# Substitutions in a Minibinder for CMP-Binding-Factor 1 from *Staphylococcus*

The target is CMP-binding-factor 1 from *Staphylococcus*; the sequence shown may be one domain of it.

Target: MRNIENLNPGDSVDHFFLVHKATQGVTAQGKDYMTLHLQDKSGEIEAKFWTATKNDMATIKPEEIVHVKGDIINYRGNKQMKVNQIRLATTEDQLKTEQFVDGALYHRQKYKKRFLIIC

Starting minibinder: QSEFDRRVDEAYEELMPKGFNAQEYEDEGKRAVAFGDPNGNFLIIKADGTVTKAKADELDEKTLEELIKVAPPSVRKVLKKALKKKRAAQ

Nothing here was tested at the bench: the structures, and every effect on binding, are a model's predictions.

## 1. D5G + A71G

The starting design is the current lead. Its D5, on helix 1, lies against the target's R76, with opposite charges facing each other. A71, in the loop before helix 3, only grazes the target's G10. Both become glycine.

This mutant is less likely to bind, by the model, so the lead stays. G5 keeps a hydrogen bond to R76 through its own backbone, and G71 still grazes G10. A likely factor is the loss of the negative charge facing R76, though the two substitutions cannot be separated.

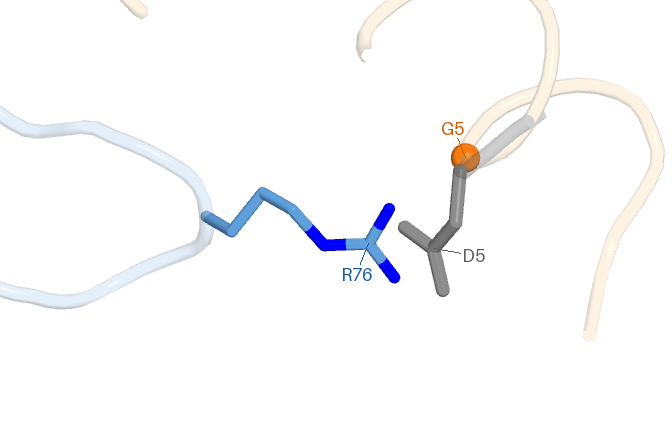
Close-up of D5G beside the target's R76, with the old side chain in gray, the new one in orange and the target in blue. Each close-up shows one of several predicted models, with close polar atoms joined by dashes; the text counts only contacts that most of the models share.

## 2. Y12F + E13A

Y12, on helix 1, rests on the target's W50 and Y75 and hydrogen-bonds to Q80. Its neighbor E13 has light contact with T27, A28 and Q29. Phenylalanine keeps the ring of Y12 but drops its hydroxyl; alanine removes the charge of E13.

The model predicts worse binding, and the lead is unchanged. F12 still covers W50 and Y75 and adds I73, but the bond to Q80 is gone. That lost polar contact probably matters, although E13A may contribute too.

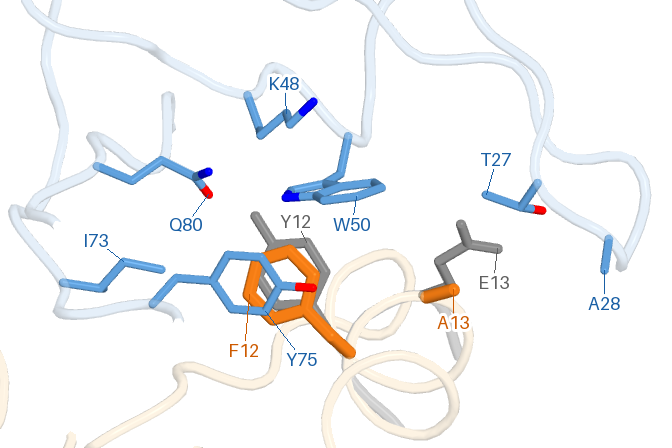
Close-up of Y12F and E13A, with the target's W50, I73, Y75 and Q80 among the residues drawn.

## 3. D5N + P17L + E24R

Three contact residues change at once. D5 lies against the target's R76. P17, in the loop after helix 1, covers W50. E24, on strand 1, touches N74 and hydrogen-bonds to the backbone of G77. The new residues are a neutral asparagine, a larger greasy leucine and a positive arginine.

By the model, this mutant is much less likely to bind, and the lead stands. No reliable placement on the target emerges, so there are no new contacts to read. Reversing the charge at position 24 may well cost the bond to G77, but the blame cannot be divided among the three.

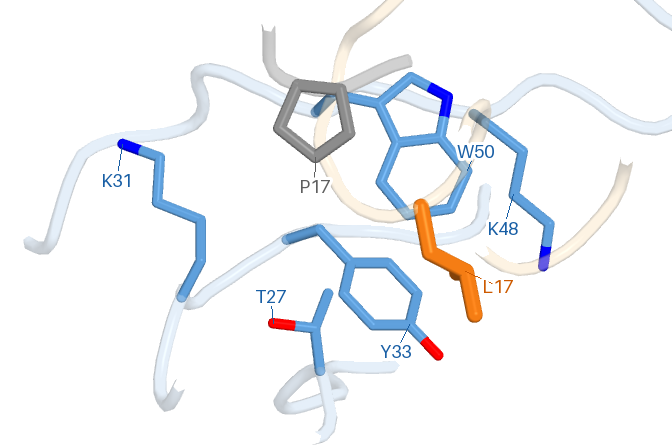
Close-up of P17L, the mutant laid onto the earlier design's pose, near the target's T27, K31 and W50.

## 4. E13D + M16R + R76E

M16, on helix 1, lies against the target's W50 and K82. E13 makes light contact nearby, and the binder's own R76, on helix 3, grazes the target's G10. Aspartate shortens E13, arginine gives position 16 a positive charge, and glutamate reverses the charge at 76.

Binding is predicted to be far worse, and the lead is kept. Again the model settles on no dependable pose. One plausible cause is M16R, which replaces a greasy side chain with a positive one close to the positive K82.

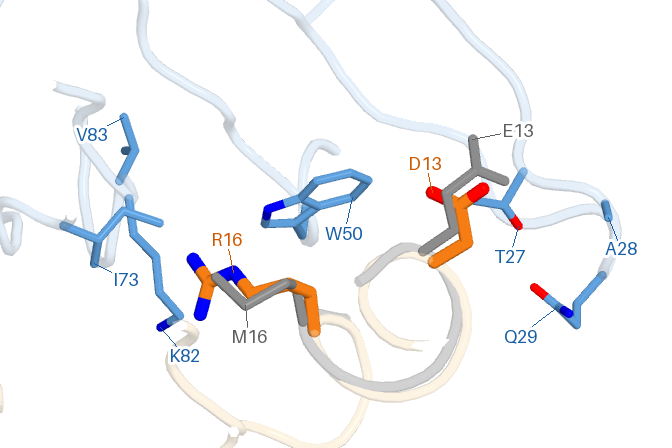
Close-up of M16R and E13D, the mutant laid onto the earlier design's pose, with the target's T27, W50 and K82 among the residues drawn.

## 5. A22K + E24S

Both positions are on strand 1. A22 is small and just reaches the target's I73 and N74; E24 touches N74 and bonds to the backbone of G77. Lysine adds length and charge at 22, while serine is shorter than glutamate and uncharged.

The mutant is much less likely to bind, by the model, and the lead remains. K22 does gain a hydrogen bond to the backbone of N74, but S24 has no lasting contact with the target. The backbone pairing between the binder's V70 and the target's G10 also disappears. Serine is probably too short to replace glutamate here.

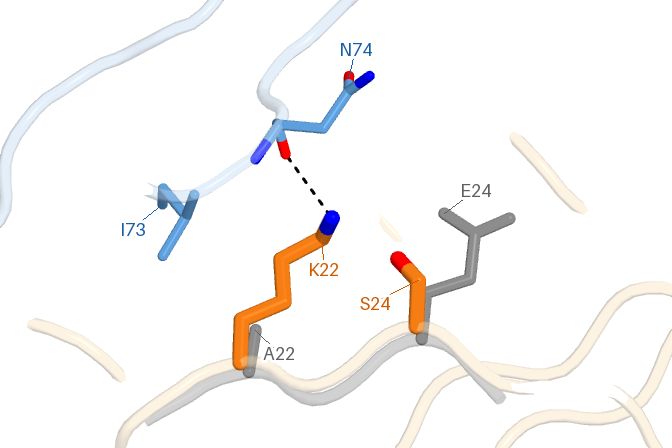
Close-up of E24S and A22K near the target's I73 and N74, with the old binder laid onto the new pose.

## 6. E13Y + N21E + A71D

E13 has only light contact with the target. N21, on strand 1, lies against K82, and A71 grazes G10. Position 13 receives a large aromatic ring, and positions 21 and 71 each receive a negative charge.

A far worse binder is predicted, so nothing carries forward. Y13 finds new partners in the target's Y33 and W50, but E21 leaves K82 and merely grazes I73. The pairing of V70 with G10 is lost, and P73 rather than P72 now meets the target's D71. The binder's new D71 may be part of the trouble, since it adds negative charge to a loop that touches an aspartate.

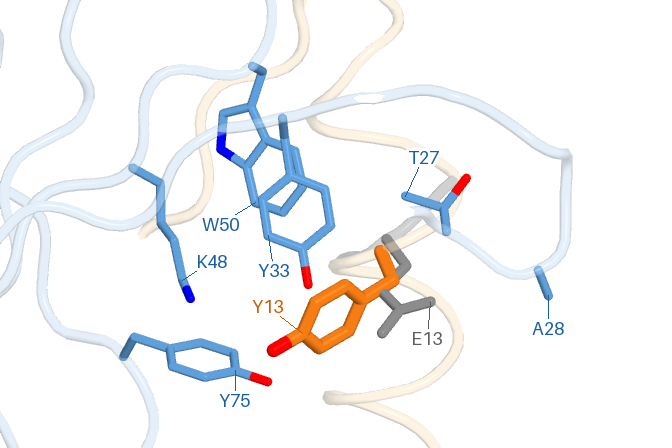
Close-up of E13Y, with the target's T27, Y33 and W50 among the residues drawn.

## 7. M16F + V70S

M16 covers the target's W50 and K82. V70, at the end of helix 2, pairs backbone to backbone with G10. Phenylalanine keeps position 16 greasy but makes it rigid and aromatic; serine makes position 70 small and polar.

By the model's estimate this binds far worse, and the lead holds. The pose is too uncertain to show what either new residue touches. Perhaps a stiff ring cannot settle where flexible methionine does, but V70S could equally be responsible.

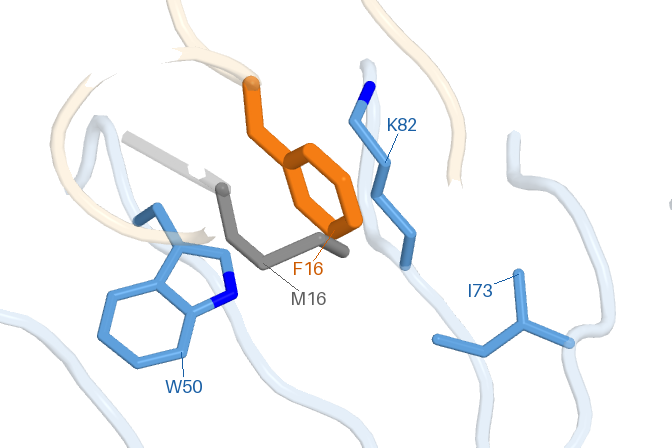
Close-up of M16F near the target's W50, I73 and K82.

## 8. Y12H + E24K

Y12 combines ring contact on W50 and Y75 with a hydrogen bond to Q80, and E24 holds N74 and the backbone of G77. Histidine offers a smaller, more polar ring. Lysine reverses the charge of E24.

This mutant is much less likely to bind, by the model, and the lead is retained. No trustworthy pose is produced. Histidine probably covers the target's aromatic residues less well than tyrosine, while lysine cannot supply glutamate's negative charge; the two effects are tangled together.

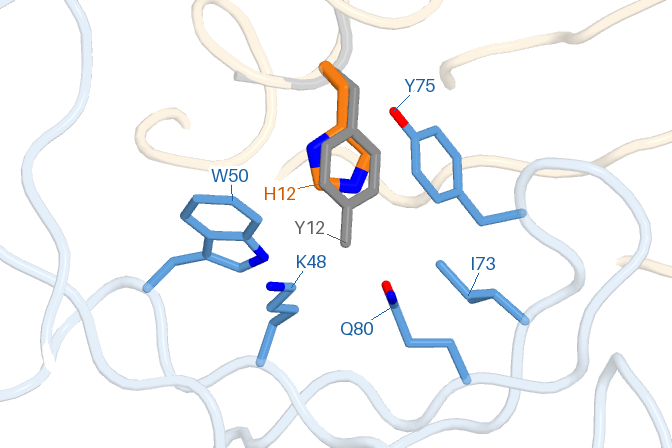
Close-up of Y12H, the mutant laid onto the earlier design's pose, with the target's W50, Y75 and Q80 among the residues drawn.

## 9. M16V + R76S

Position 16 changes again, this time to valine, which is greasy but shorter than methionine. The methionine touches W50 and K82. On helix 3, the binder's R76, which grazes G10, becomes a small, neutral serine.

Predicted binding falls sharply, and the lead does not move. The model offers no firm placement. Valine may be too short to cover W50 and K82 as methionine does, though R76S changes at the same time.

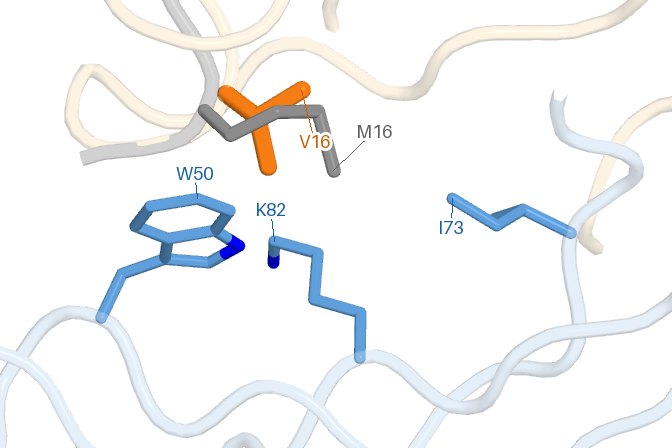
Close-up of M16V near the target's W50, I73 and K82.

## 10. E13K + E24W + V70I

E13 lies lightly near T27, A28 and Q29, E24 holds N74 and G77, and V70 pairs with G10. Lysine reverses the charge at 13, tryptophan replaces a charged side chain with a bulky aromatic one, and isoleucine is only slightly larger than valine.

The model expects much weaker binding, and the lead stays in place. Once more, no clear pose is available. Tryptophan cannot offer the negative charge that E24 brings to its contacts, which may be one reason among several.

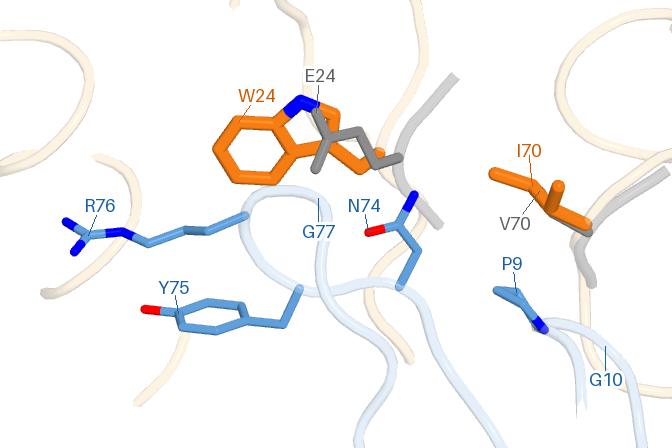
Close-up of E24W and V70I, with the target's G10, N74 and G77 among the residues drawn.

## 11. E13T + N21Q

E13 again gives up its charge, now to threonine. N21, which lies against K82, becomes glutamine, the same kind of side chain but longer.

This is predicted to bind far worse, and the lead is unchanged. Yet T13 still grazes T27 and Q29, while Q21 stays on K82 and even gains a hydrogen bond to the target's D71. These contacts do not explain the result.

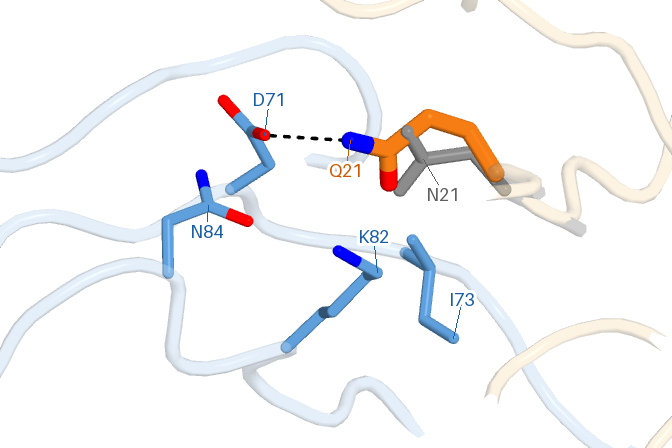
Close-up of N21Q near the target's D71, I73, K82 and N84.

## 12. D5E + A22L + P72T

D5 lies against the target's R76, A22 just reaches I73 and N74, and P72, in the loop before helix 3, touches D71. Glutamate keeps the negative charge on a longer side chain, leucine enlarges a small greasy residue, and threonine replaces proline with a polar side chain.

The mutant is more likely to bind, by the model, and becomes the current lead. E5 no longer has a steady contact, T72 still touches D71, and L22 now lies on Y75. That added greasy contact probably helps, but the gain belongs to the three substitutions together.

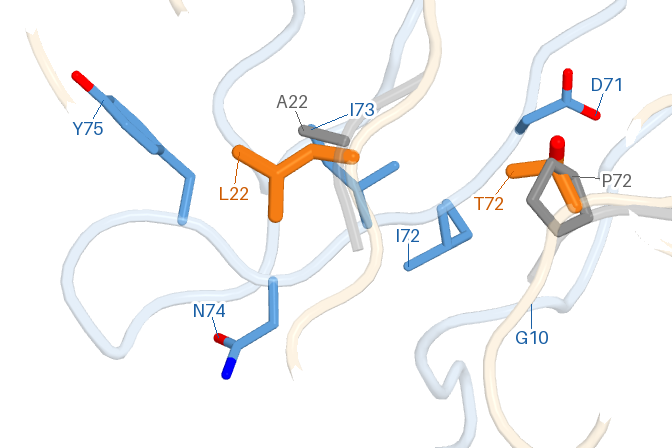
Close-up of P72T and A22L, with the target's D71, I73 and Y75 among the residues drawn.

## 13. E14L + K18N

Neither residue has a steady contact in the new lead. E14 is on helix 1, and K18 is in the loop that follows. Leucine trades charge for grease; asparagine trades a positive charge for a neutral polar group.

Predicted binding is essentially level, so the lead is kept. L14 grazes Q29 and N18 grazes K31. F20 gains a backbone hydrogen bond to K82, while N21 loses its contact with that same lysine. These small gains and losses may offset each other.

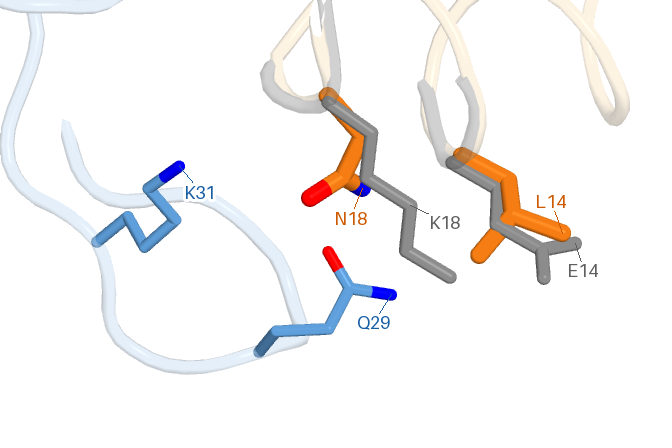
Close-up of K18N and E14L near the target's Q29 and K31.

## 14. L22K + V70L

The lead's L22 lies on Y75, and V70 pairs with the backbone of G10. Lysine returns to position 22, and leucine makes position 70 larger.

Binding is predicted to be far worse, and the lead stands. K22 again bonds to the backbone of N74, but L70 only grazes P9 and G10 without the backbone pairing. Hydrogen bonds from D9 to Y75, from E24 to N74 and from the binder's R76 to the backbone of G10 vanish as well. Replacing a greasy contact on Y75 with a charged side chain is a likely part of the cost.

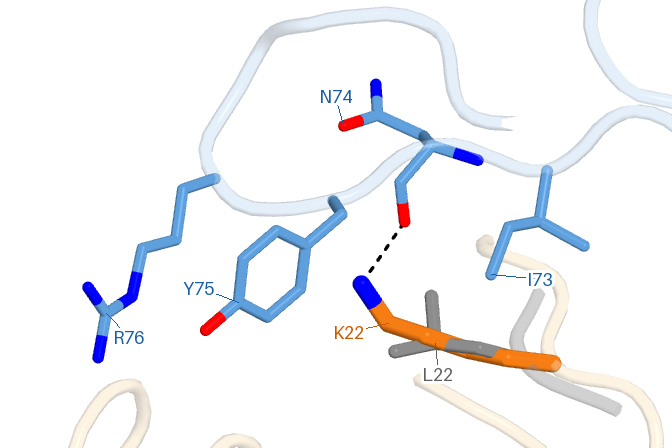
Close-up of L22K near the target's I73, N74, Y75 and R76.

## 15. K18N + Q23M

K18N returns, now beside Q23M on strand 1. Neither K18 nor Q23 has a steady contact in the lead. Methionine makes position 23 greasy.

By the model, this mutant is more likely to bind, and it becomes the current lead. N18 hydrogen-bonds to the target's K31, M23 still touches nothing steadily, and E24 loses its bond to N74. Removing a positive charge near K31 probably helps, but K18N made no clear difference alongside E14L, so Q23M may matter in a way the contacts do not show.

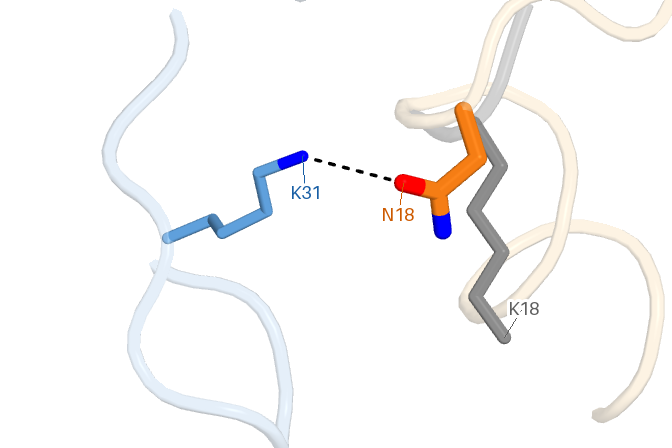
Close-up of K18N beside the target's K31.

## 16. Q1M + E14L + E28G

Q1, at the start of the chain, grazes the target's R76. E14 and E28, the latter in a loop, have no steady contact. The replacements are greasy methionine and leucine, and small glycine.

The model sees no real difference in binding, and the lead remains. M1 still grazes R76, L14 grazes Q29, and G28 touches nothing. With so little contact before or after, a flat result is unsurprising.

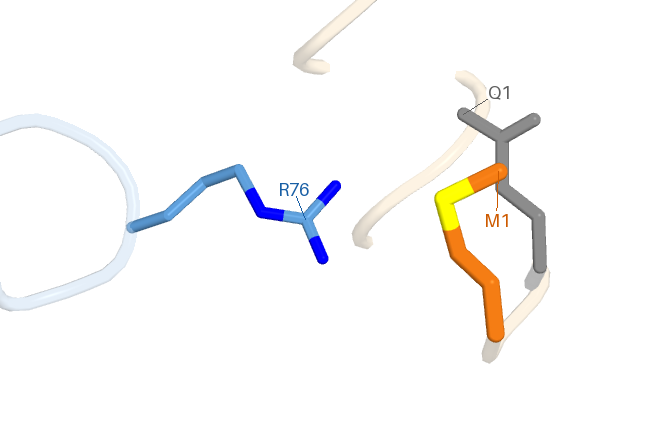
Close-up of Q1M beside the target's R76.

## 17. Q1M + E3L + E14L

Q1M and E14L appear again, joined by E3L on helix 1. E3, like E14, has no steady contact. Two negative charges give way to greasy side chains.

Predicted binding is about even with the lead, which is retained. M1 grazes R76 as Q1 did, and neither leucine holds the target. E24 regains its hydrogen bond to N74, with no clear benefit. The changed side chains probably lie too far from the main contacts to matter much.

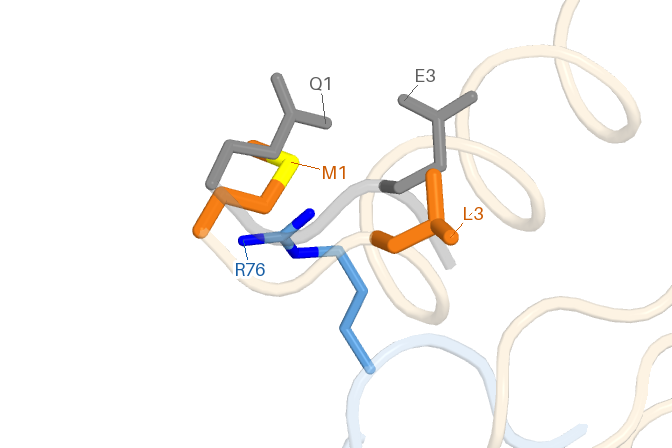
Close-up of Q1M and E3L near the target's R76.

## 18. P17A + F20W + L22V

In the lead, P17 touches T27 and W50 and makes a backbone hydrogen bond to K31. F20, in the same loop, grazes K82, and L22 lies on Y75. Alanine and valine are smaller than the residues they replace; tryptophan is larger.

The mutant is about as likely to bind as the lead, by the model, and is not carried forward. A17 keeps W50 and the backbone bond but loses T27. W20 still grazes K82, and V22 moves from Y75 to I73. E13 gains contacts with T27 and W50 and a bond to the backbone of A28, which may balance the losses.

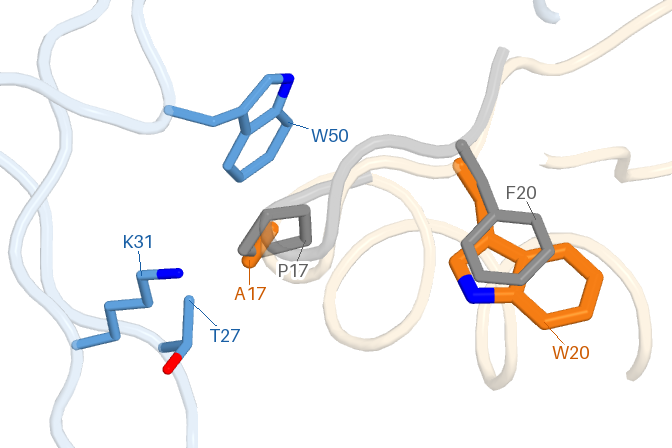
Close-up of P17A and F20W near the target's T27, K31 and W50.

## The final design

Final design: QSEFERRVDEAYEELMPNGFNLMEYEDEGKRAVAFGDPNGNFLIIKADGTVTKAKADELDEKTLEELIKVATPSVRKVLKKALKKKRAAQ

The best design is the mutant from section 15. It carries D5E, A22L, P72T, K18N and Q23M, and is predicted to bind better than the starting design.

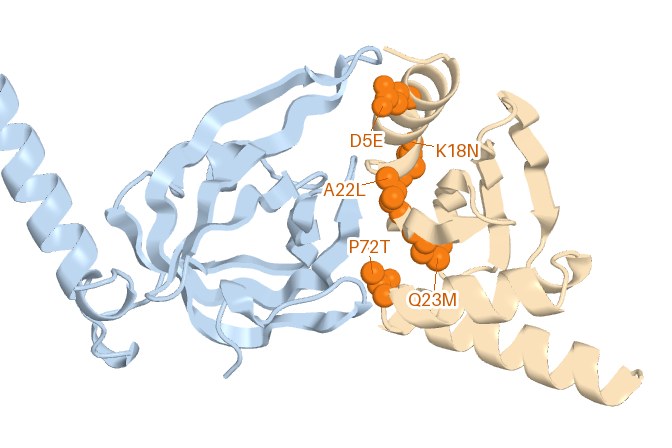
The whole final complex, with the target in pale blue, the binder in pale orange and the side chains that differ from the start as orange spheres.

## What this target wants from a binder

The predictions favor a helix 1 that presents Y12 and M16 to the target's W50, with Y12 also reaching Y75 and Q80, and M16 reaching K82. Position 12 seems to need both a ring and a hydroxyl. Position 16 seems to need a long, flexible, greasy side chain: arginine, phenylalanine and valine all appear in much poorer mutants. D9, never varied, pairs its negative charge with the target's R76.

On strand 1, E24 is best left alone. Arginine, serine, lysine and tryptophan all accompany large predicted losses, which suits a need for a long, negative side chain. Position 22 favors a greasy residue: leucine is in the lead and valine is tolerated, whereas lysine fails twice despite gaining a hydrogen bond. N21 is also best kept, although its replacements were always paired with changes at E13, itself a position where no substitution helped.

V70 is best kept for its backbone pairing with G10, and asparagine at 18 suits the positive K31. Positions 1, 3, 14 and 28 appear to have little influence.

Above all, avoid positive charge at positions 16, 22 and 24, and do not count a new contact as a gain by itself. Most of these substitutions were made in company, so each lesson about a single position remains provisional.